Engineer: The target is a PI-PLC Y-box domain-containing protein from Burkholderiaceae: MQHPSERPMARAMYILGQIGAIICHERGPRPQTAVLTKMASRPAEGFSIAVASMDEMCPPRRGHRRALLQWKHAEIRRLSRMLPDPLPTAASAYSQMPFWAGYCQYWDNMLKQHVQPGIEFDAVQPERADA

The starting design is a helical minibinder: MSVLSKKEREEIRADMKEMLELLRENRKKVGSKEENIIKFNRLSGEMFVDHLLEQASKEEAEAVLEIMEELEKEEGNEYLRLAIEYLREKLKE

Backbone model:
């Protein structure tokens, strides 16, 4: 991203989706949690709730869990710097496509490049509906 | 019955185009296997469509489908093809 986007809201929603994937990575790629739904529909509120809840999700008392939490905090801080201030208070159903794209794309990134300790792809693979 | 205005349609289309560019840029950087790209693109379309159908009327969802079909026709795109396929299936239910 080396020039200003003409669609800054779509880009912001994409980044929020990536943050959602980081927050929810222990739950697999297909959890329908209230946090993800809130982030997609009410970005400012959802992001605030997601960040506030993160310390409760990964207590830092174990070696591998401590490293995972440190990685999560570092990645979320990095991505958050790319978000506009303020975030939108609401996003229409039609504006949420970039959020889900960012969410799922970052799952692919995490499985390939960033998060391997204690996380198995089989546990996070999407189920197929077709035969 | 609510139908999307021309301005709303143009904005939705522009947001989809920006999203597709972001996905292409990431694919260049990551070098993921094609099968994983397809799996995660399919999941993304399914999550979007499920949430769209929870929040929008059938008529509004059909208008969104038209936008996706128009854009996919102009520039073939696997992400849109997968999302279109899923939305069509859900609209039959």
């Amino acid at each position: 991203m080396q020039h200003p986007s003409e669609r800054p809201m779509a880009r912001a929603m994409y980044i929020l989706g990536q943050i959602g994937a980081i927050i929810c990575h222990e739950r697999g790629p297909r959890p329908q949690t209230a946090v993800l739904t809130k982030m997609a529909s009410r970005p400012a509120e959802g992001f605030s709730i997601a960040v506030a809840s993160m310390d409760e999700m990964c207590p830092p008392r174990r070696g591998h869990r401590r490293a995972l939490l440190q990685w999560k905090h570092a990645e979320i801080r990095r991505l958050s710097r790319m978000l506009p201030d303020p975030l939108p208070t609401a996003a229409s159903a039609y504006s949420q496509m970039p959020f889900w794209a960012g969410y799922c794309q970052y799952w692919d990134n995490m499985l390939k490049q960033h998060v391997q300790p204690g996380i198995e792809f089989d546990a996070v693979q999407p189920e197929r509906a077709d035969a | 019955m609510s139908v999307l205005s021309k301005k709303e349609r143009e904005e939705i289309r522009a947001d989809m185009k920006e999203m597709l560019e972001l996905l292409r840029e990431n694919r260049k950087k990551v070098g993921s296997k094609e099968e994983n790209i397809i799996k995660f693109n399919r999941l993304s379309g399914e999550m979007f469509v499920d949430h769209l159908l929870e929040q929008a009327s059938k008529e509004e969802a059909e208008a969104v489908l038209e936008i996706m079909e128009e854009l996919e026709k102009e520039e073939g795109n696997e992400y849109l093809r997968l999302a279109i396929e899923y939305l069509r299936e859900k609209l039959k239910e």

How does it sit?

Analyst: Mainly, its first two helices lie along the target helix spanning Ala93 to Lys112, with the first also reaching target Arg7, Arg11 and Tyr14. All structures and effects here are computed, not measured. Each mutant is compared with the parent sequence, the best design so far.

Engineer: How do the binder replacements Asn26 to Ala and Leu43 to Glu alter recognition?

Analyst: Predicted recognition worsens sharply. Ala cannot make Asn26's hydrogen bond to target Asn109, and Glu puts charge where Leu43 meets target Pro29, Arg30 and Cys104. Either could matter, but no reliable pose emerges to examine.

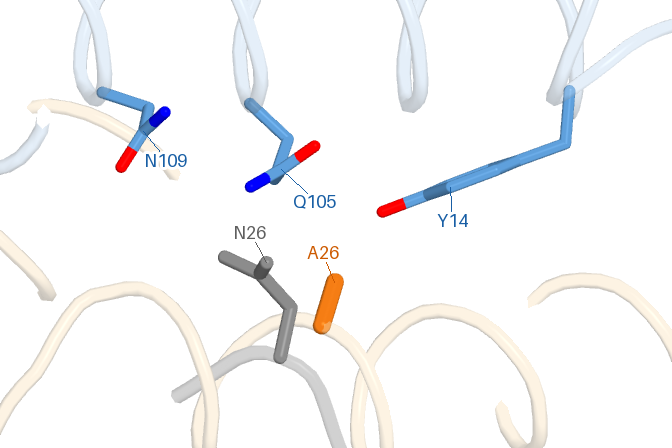
Asn26 to Ala near target Tyr14, Gln105 and Asn109, with the old side chain gray, the new orange and target residues blue. Only one of the repeated predictions is pictured each time, with dashes for its possible hydrogen bonds; some don't hold up in repeat predictions, and the text doesn't count them.

Engineer: What consequence do Met19 to Leu and Met47 to Glu have?

Analyst: Predicted binding becomes much weaker, and the binder shifts. Leu19 keeps methionine's contacts with target Met97, Pro98 and Ala101. Glu47 loses target Tyr103 and sets a charge against target Trp100, plausibly a poor fit, though neither replacement is isolated.

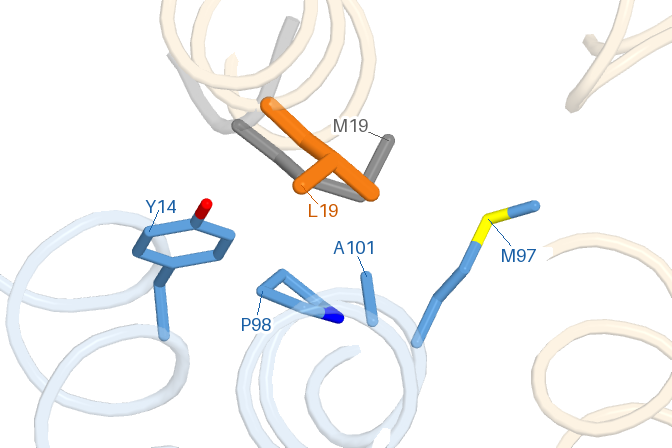
Met19 to Leu beside target Tyr14, Met97, Pro98 and Ala101.

Engineer: How would Glu18 to Asp and Phe40 to Glu change engagement?

Analyst: They greatly weaken modelled engagement. The shorter Asp18 loses the salt bridge to target Arg11. Glu40 gives up the ring's packing against target Trp107 and Leu111 and approaches target Asp108, which probably repels it.

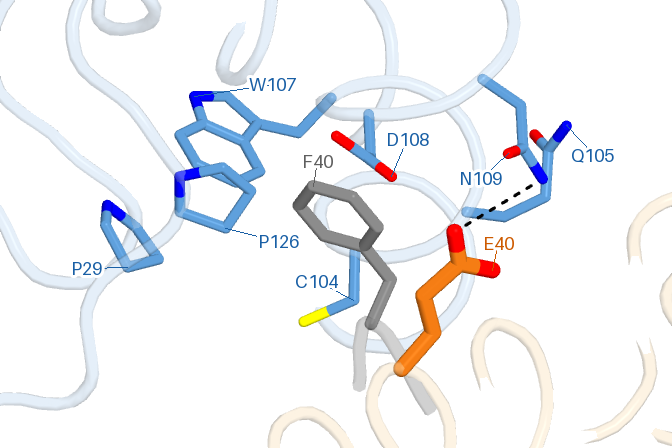
Phe40 to Glu near target Cys104, Trp107 and Asp108.

Engineer: Does the mutant with Val30 to Asn and Ser44 to Gly show enhanced affinity?

Analyst: Yes, predicted affinity is enhanced, and this becomes the parent sequence. Where valine only packed, Asn30 hydrogen-bonds to target Asp108 and Lys112. Gly44 gives up serine's hydrogen bonds to the target backbone, while binder Tyr79 gains backbone bonds at target Met97 and Ala101. Glycine may make room, but the credit belongs to the pair.

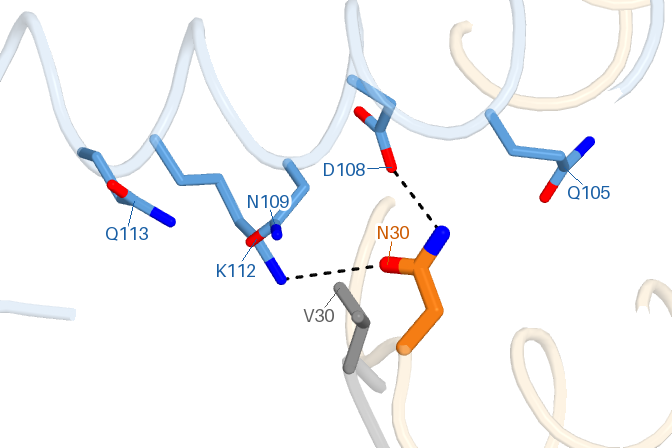
Val30 to Asn near target Asp108, Asn109 and Lys112.

Engineer: How do Met47 to Ile and Val64 to Ile alter recognition?

Analyst: Predicted recognition is essentially unchanged, so the parent stays. Ile47 retains target Trp100 and adds Pro31, while Ile64 meets target Tyr94 as valine does. Both preserve nonpolar contact with an aromatic ring.

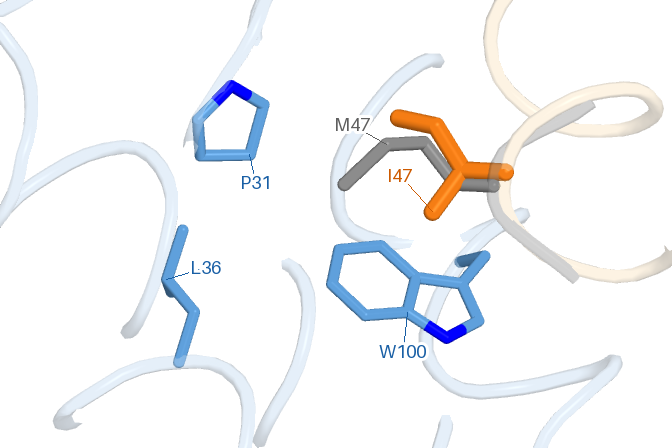
Met47 to Ile beside target Pro31 and Trp100.

Engineer: What follows from Leu43 to Met and Glu60 to Val?

Analyst: Little; predicted binding holds. Met43 extends beyond target Pro29 and Arg30 to Tyr103 and Cys104. Val60 still touches target Tyr94 but cannot hydrogen-bond to it. That bond may be dispensable, or the added packing may offset its loss.

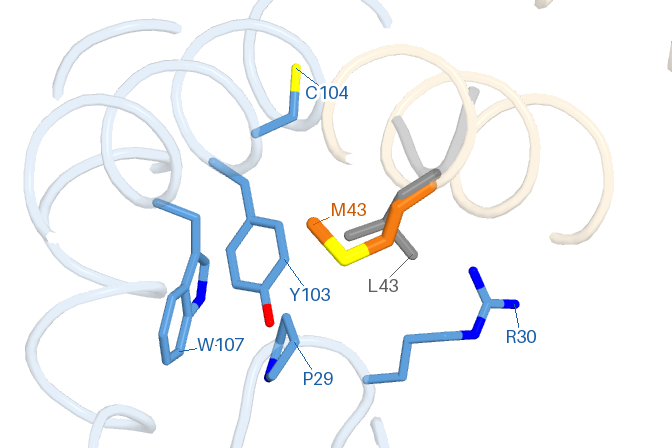
Leu43 to Met among target Pro29, Arg30, Tyr103 and Cys104.

Engineer: How would Met47 to Tyr and His51 to Thr change engagement?

Analyst: They leave modelled engagement about level. Tyr47 keeps target Trp100 and reaches Thr33, whereas the smaller Thr51 only grazes the tryptophan that histidine rests against. Position 47 seems to accept varied uncharged side chains.

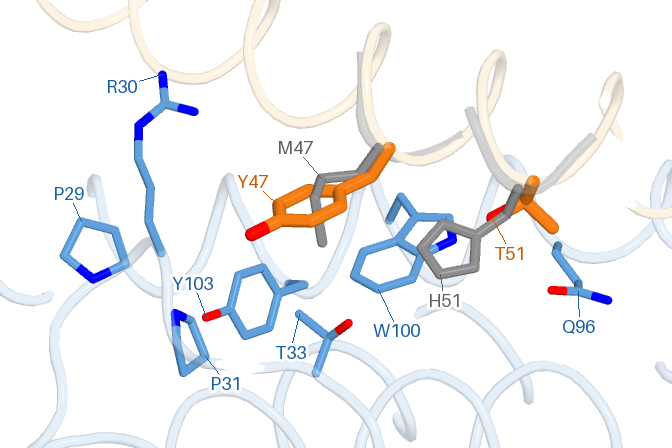
Met47 to Tyr and His51 to Thr around target Thr33, Gln96 and Trp100.

Engineer: Do Leu22 to Gln and Asn30 to Leu enhance affinity?

Analyst: No, predicted affinity is comparable. Gln22 keeps target Tyr14 but loses Arg11. Leu30 drops the hydrogen bond to target Asp108, instead touching Asn109 and bonding to Lys112 through its backbone. Asparagine therefore looks replaceable here.

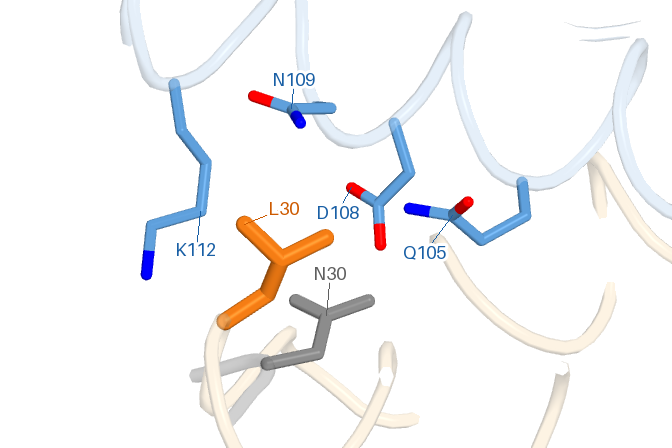
Asn30 to Leu near target Asp108, Asn109 and Lys112.

Engineer: How do Met19 to Asn and Leu22 to Phe alter recognition?

Analyst: Predicted recognition deteriorates greatly, and the pose moves. The short, polar Asn19 keeps target Pro98 but loses Met97 and Ala101, while Phe22 spreads onto target Arg7 and Ala10. Lost nonpolar packing, the bulkier ring or both could displace the helix.

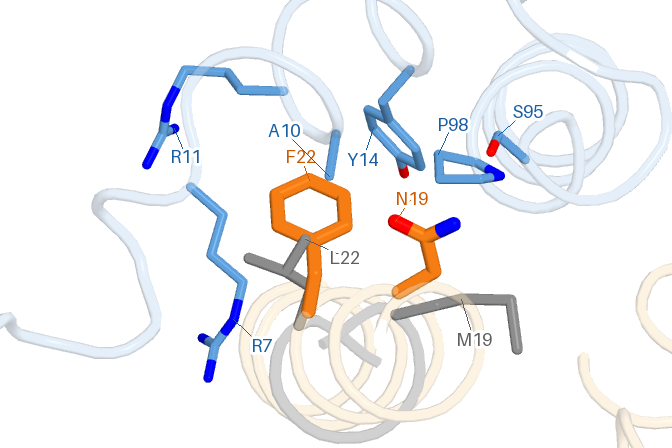
Met19 to Asn and Leu22 to Phe near target Arg11, Tyr14 and Pro98, with the old binder laid onto the new pose.

Engineer: What consequence do Ala14 to Asn and Val64 to Ile have?

Analyst: Essentially none for predicted binding. Binder position 14 still touches target Arg7, and position 64 still touches target Tyr94. Neither larger side chain finds a new partner.

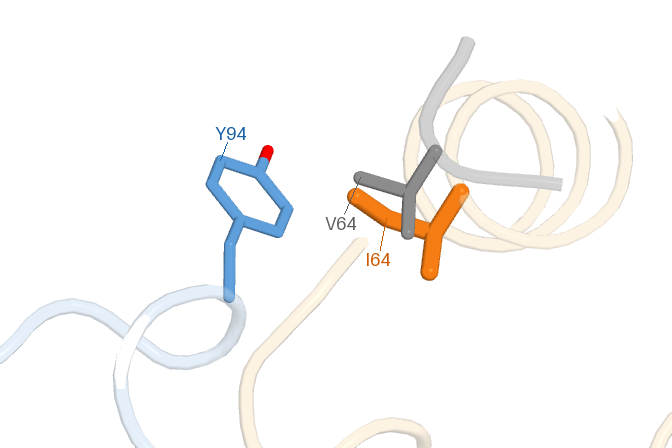
Val64 to Ile beside target Tyr94.

Engineer: How would Leu23 to Tyr and Asn30 to Ser change engagement?

Analyst: They weaken modelled engagement. Leu23 fits among target Tyr14, Ala101 and Gln105, but tyrosine keeps only Gln105, perhaps because its ring is too large. Ser30 bonds to target Asp108 but loses Lys112, which could also contribute.

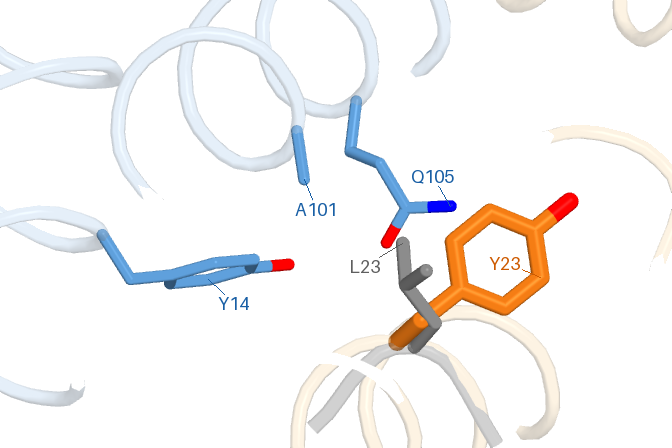
Leu23 to Tyr near target Tyr14, Ala101 and Gln105.

Engineer: Do Met16 to Tyr and Arg27 to Tyr enhance affinity?

Analyst: Yes, predicted affinity rises, making this mutant the parent sequence. Tyr16 keeps methionine's contact with target Met97, adds packing against target Tyr94 and hydrogen-bonds to that residue's backbone. Tyr27 lies against target Gln105 and Asp108, where arginine has no stable contact. Tyrosine's combination of ring and hydroxyl may suit these partly polar surfaces.

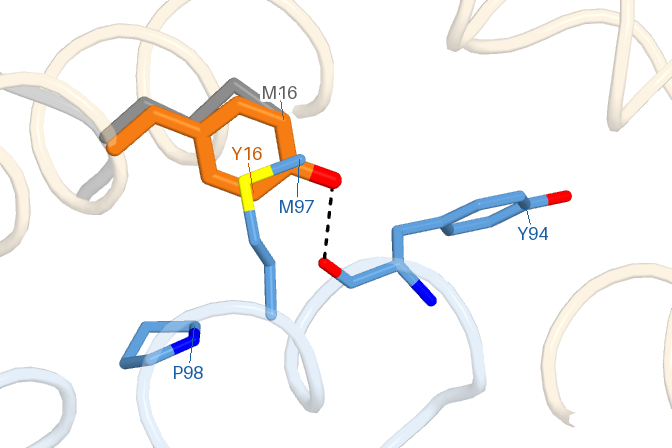
Met16 to Tyr beside target Tyr94, Met97 and Pro98.

Engineer: How do Lys17 to Tyr and Lys39 to Leu alter recognition?

Analyst: Predicted recognition stays about the same. Neither position holds a lasting contact with the target before or after, so the added nonpolar surface apparently goes unused.

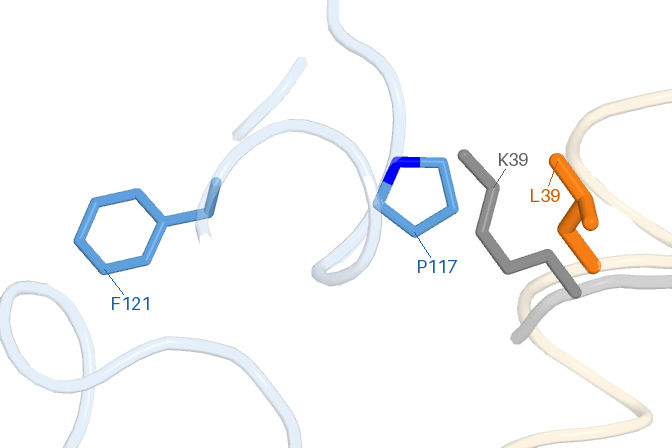
Lys39 to Leu with target Pro117 and Phe121.

Engineer: What follows from Leu23 to Met and Tyr27 to Arg?

Analyst: Predicted binding barely changes. The flexible Met23 keeps target Ala101 and Gln105 but loses Tyr14. Arg27 trades ring packing for a salt bridge to target Asp108. This hints that Tyr16 matters more than Tyr27, although Met23 clouds the comparison.

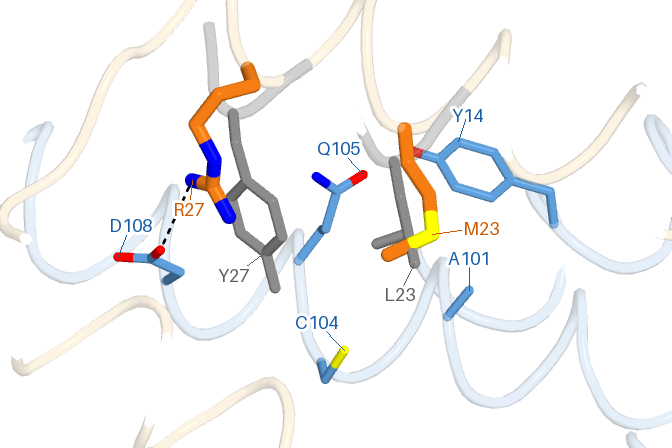
Leu23 to Met and Tyr27 to Arg near target Ala101, Gln105 and Asp108.

Engineer: How would Leu4 to Phe and Asn26 to Asp change engagement?

Analyst: Modelled engagement remains similar. Phe4 takes over leucine's contact with target Tyr94. Asp26, shaped much like asparagine, preserves the hydrogen bond to target Tyr14 and the contact with Gln105, which may explain why its charge is tolerated.

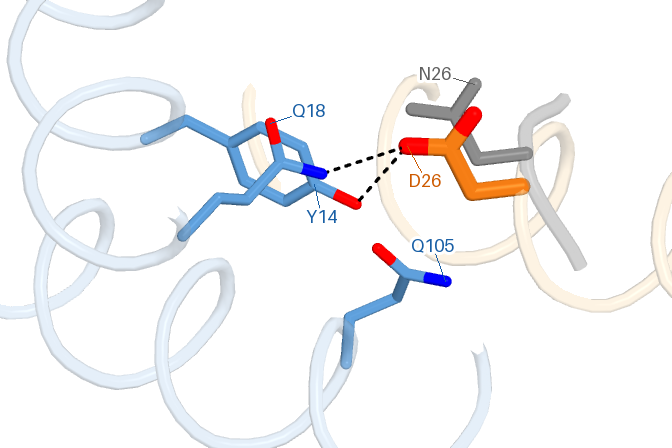
Asn26 to Asp near target Tyr14, Gln18 and Gln105.

Engineer: Do Glu11 to Arg and Asp15 to Asn enhance affinity?

Analyst: No, predicted affinity is comparable. Both original salt bridges to target Arg7 disappear, but Arg11 of the binder pairs with target Glu6, and binder Glu18 picks up target Arg7. This charged loop seems to allow alternative pairings.

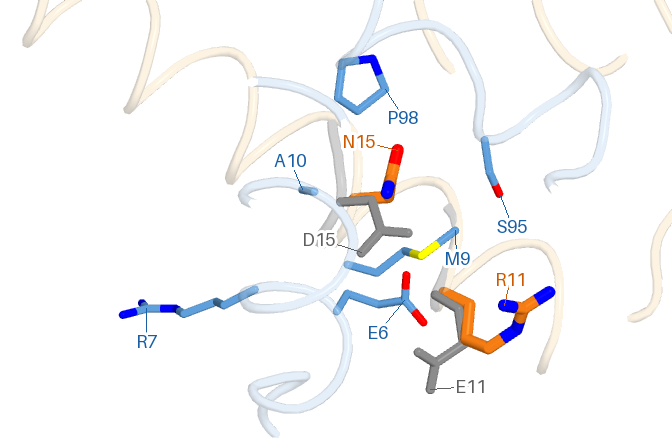
Glu11 to Arg and Asp15 to Asn near target Glu6, Arg7 and Pro98.

Engineer: Which design is best overall?

Analyst: The one carrying Met16 to Tyr, Arg27 to Tyr, Val30 to Asn and Ser44 to Gly. It is predicted to bind far better than the start, with a confidently modelled interface: MSVLSKKEREEIRADYKEMLELLRENYKKNGSKEENIIKFNRLGGEMFVDHLLEQASKEEAEAVLEIMEELEKEEGNEYLRLAIEYLREKLKE

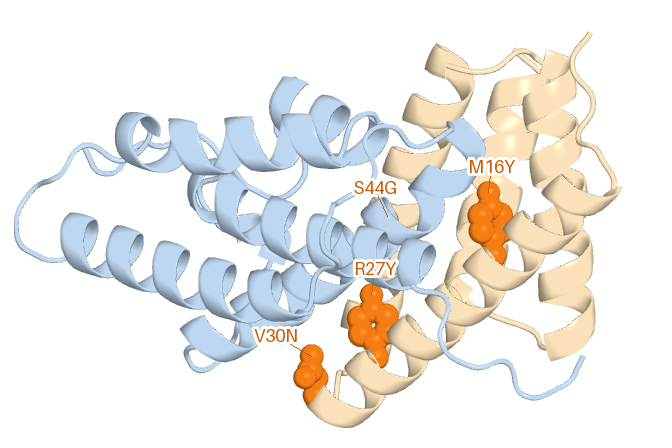
The final complex, with the target pale blue, the binder pale orange and side chains that differ from the start as orange spheres.

Engineer: What does this target want from a binder?

Analyst: The predictions favor nonpolar coverage of its Ala93 to Lys112 helix. That means binder Met19 against target Met97, Pro98 and Ala101, leucine or methionine at 23, and Phe40 against target Trp107 and Leu111. Leucine or methionine suits 43, while Phe48 and an uncharged residue at 47 cover target Trp100.

They also favor Tyr16 reaching the backbone of target Tyr94, with tyrosine or arginine at 27, and Gly44 paired with asparagine or leucine at 30. Toward the edges, asparagine or aspartate at 26 bonds to target Tyr14, and binder Glu18 pairs with target Arg11.

The changes to avoid are glutamate at 40, 43 or 47, asparagine at 19 and tyrosine at 23. Each comes with a second replacement, so these warnings are inferences, as is any preference for a single residue.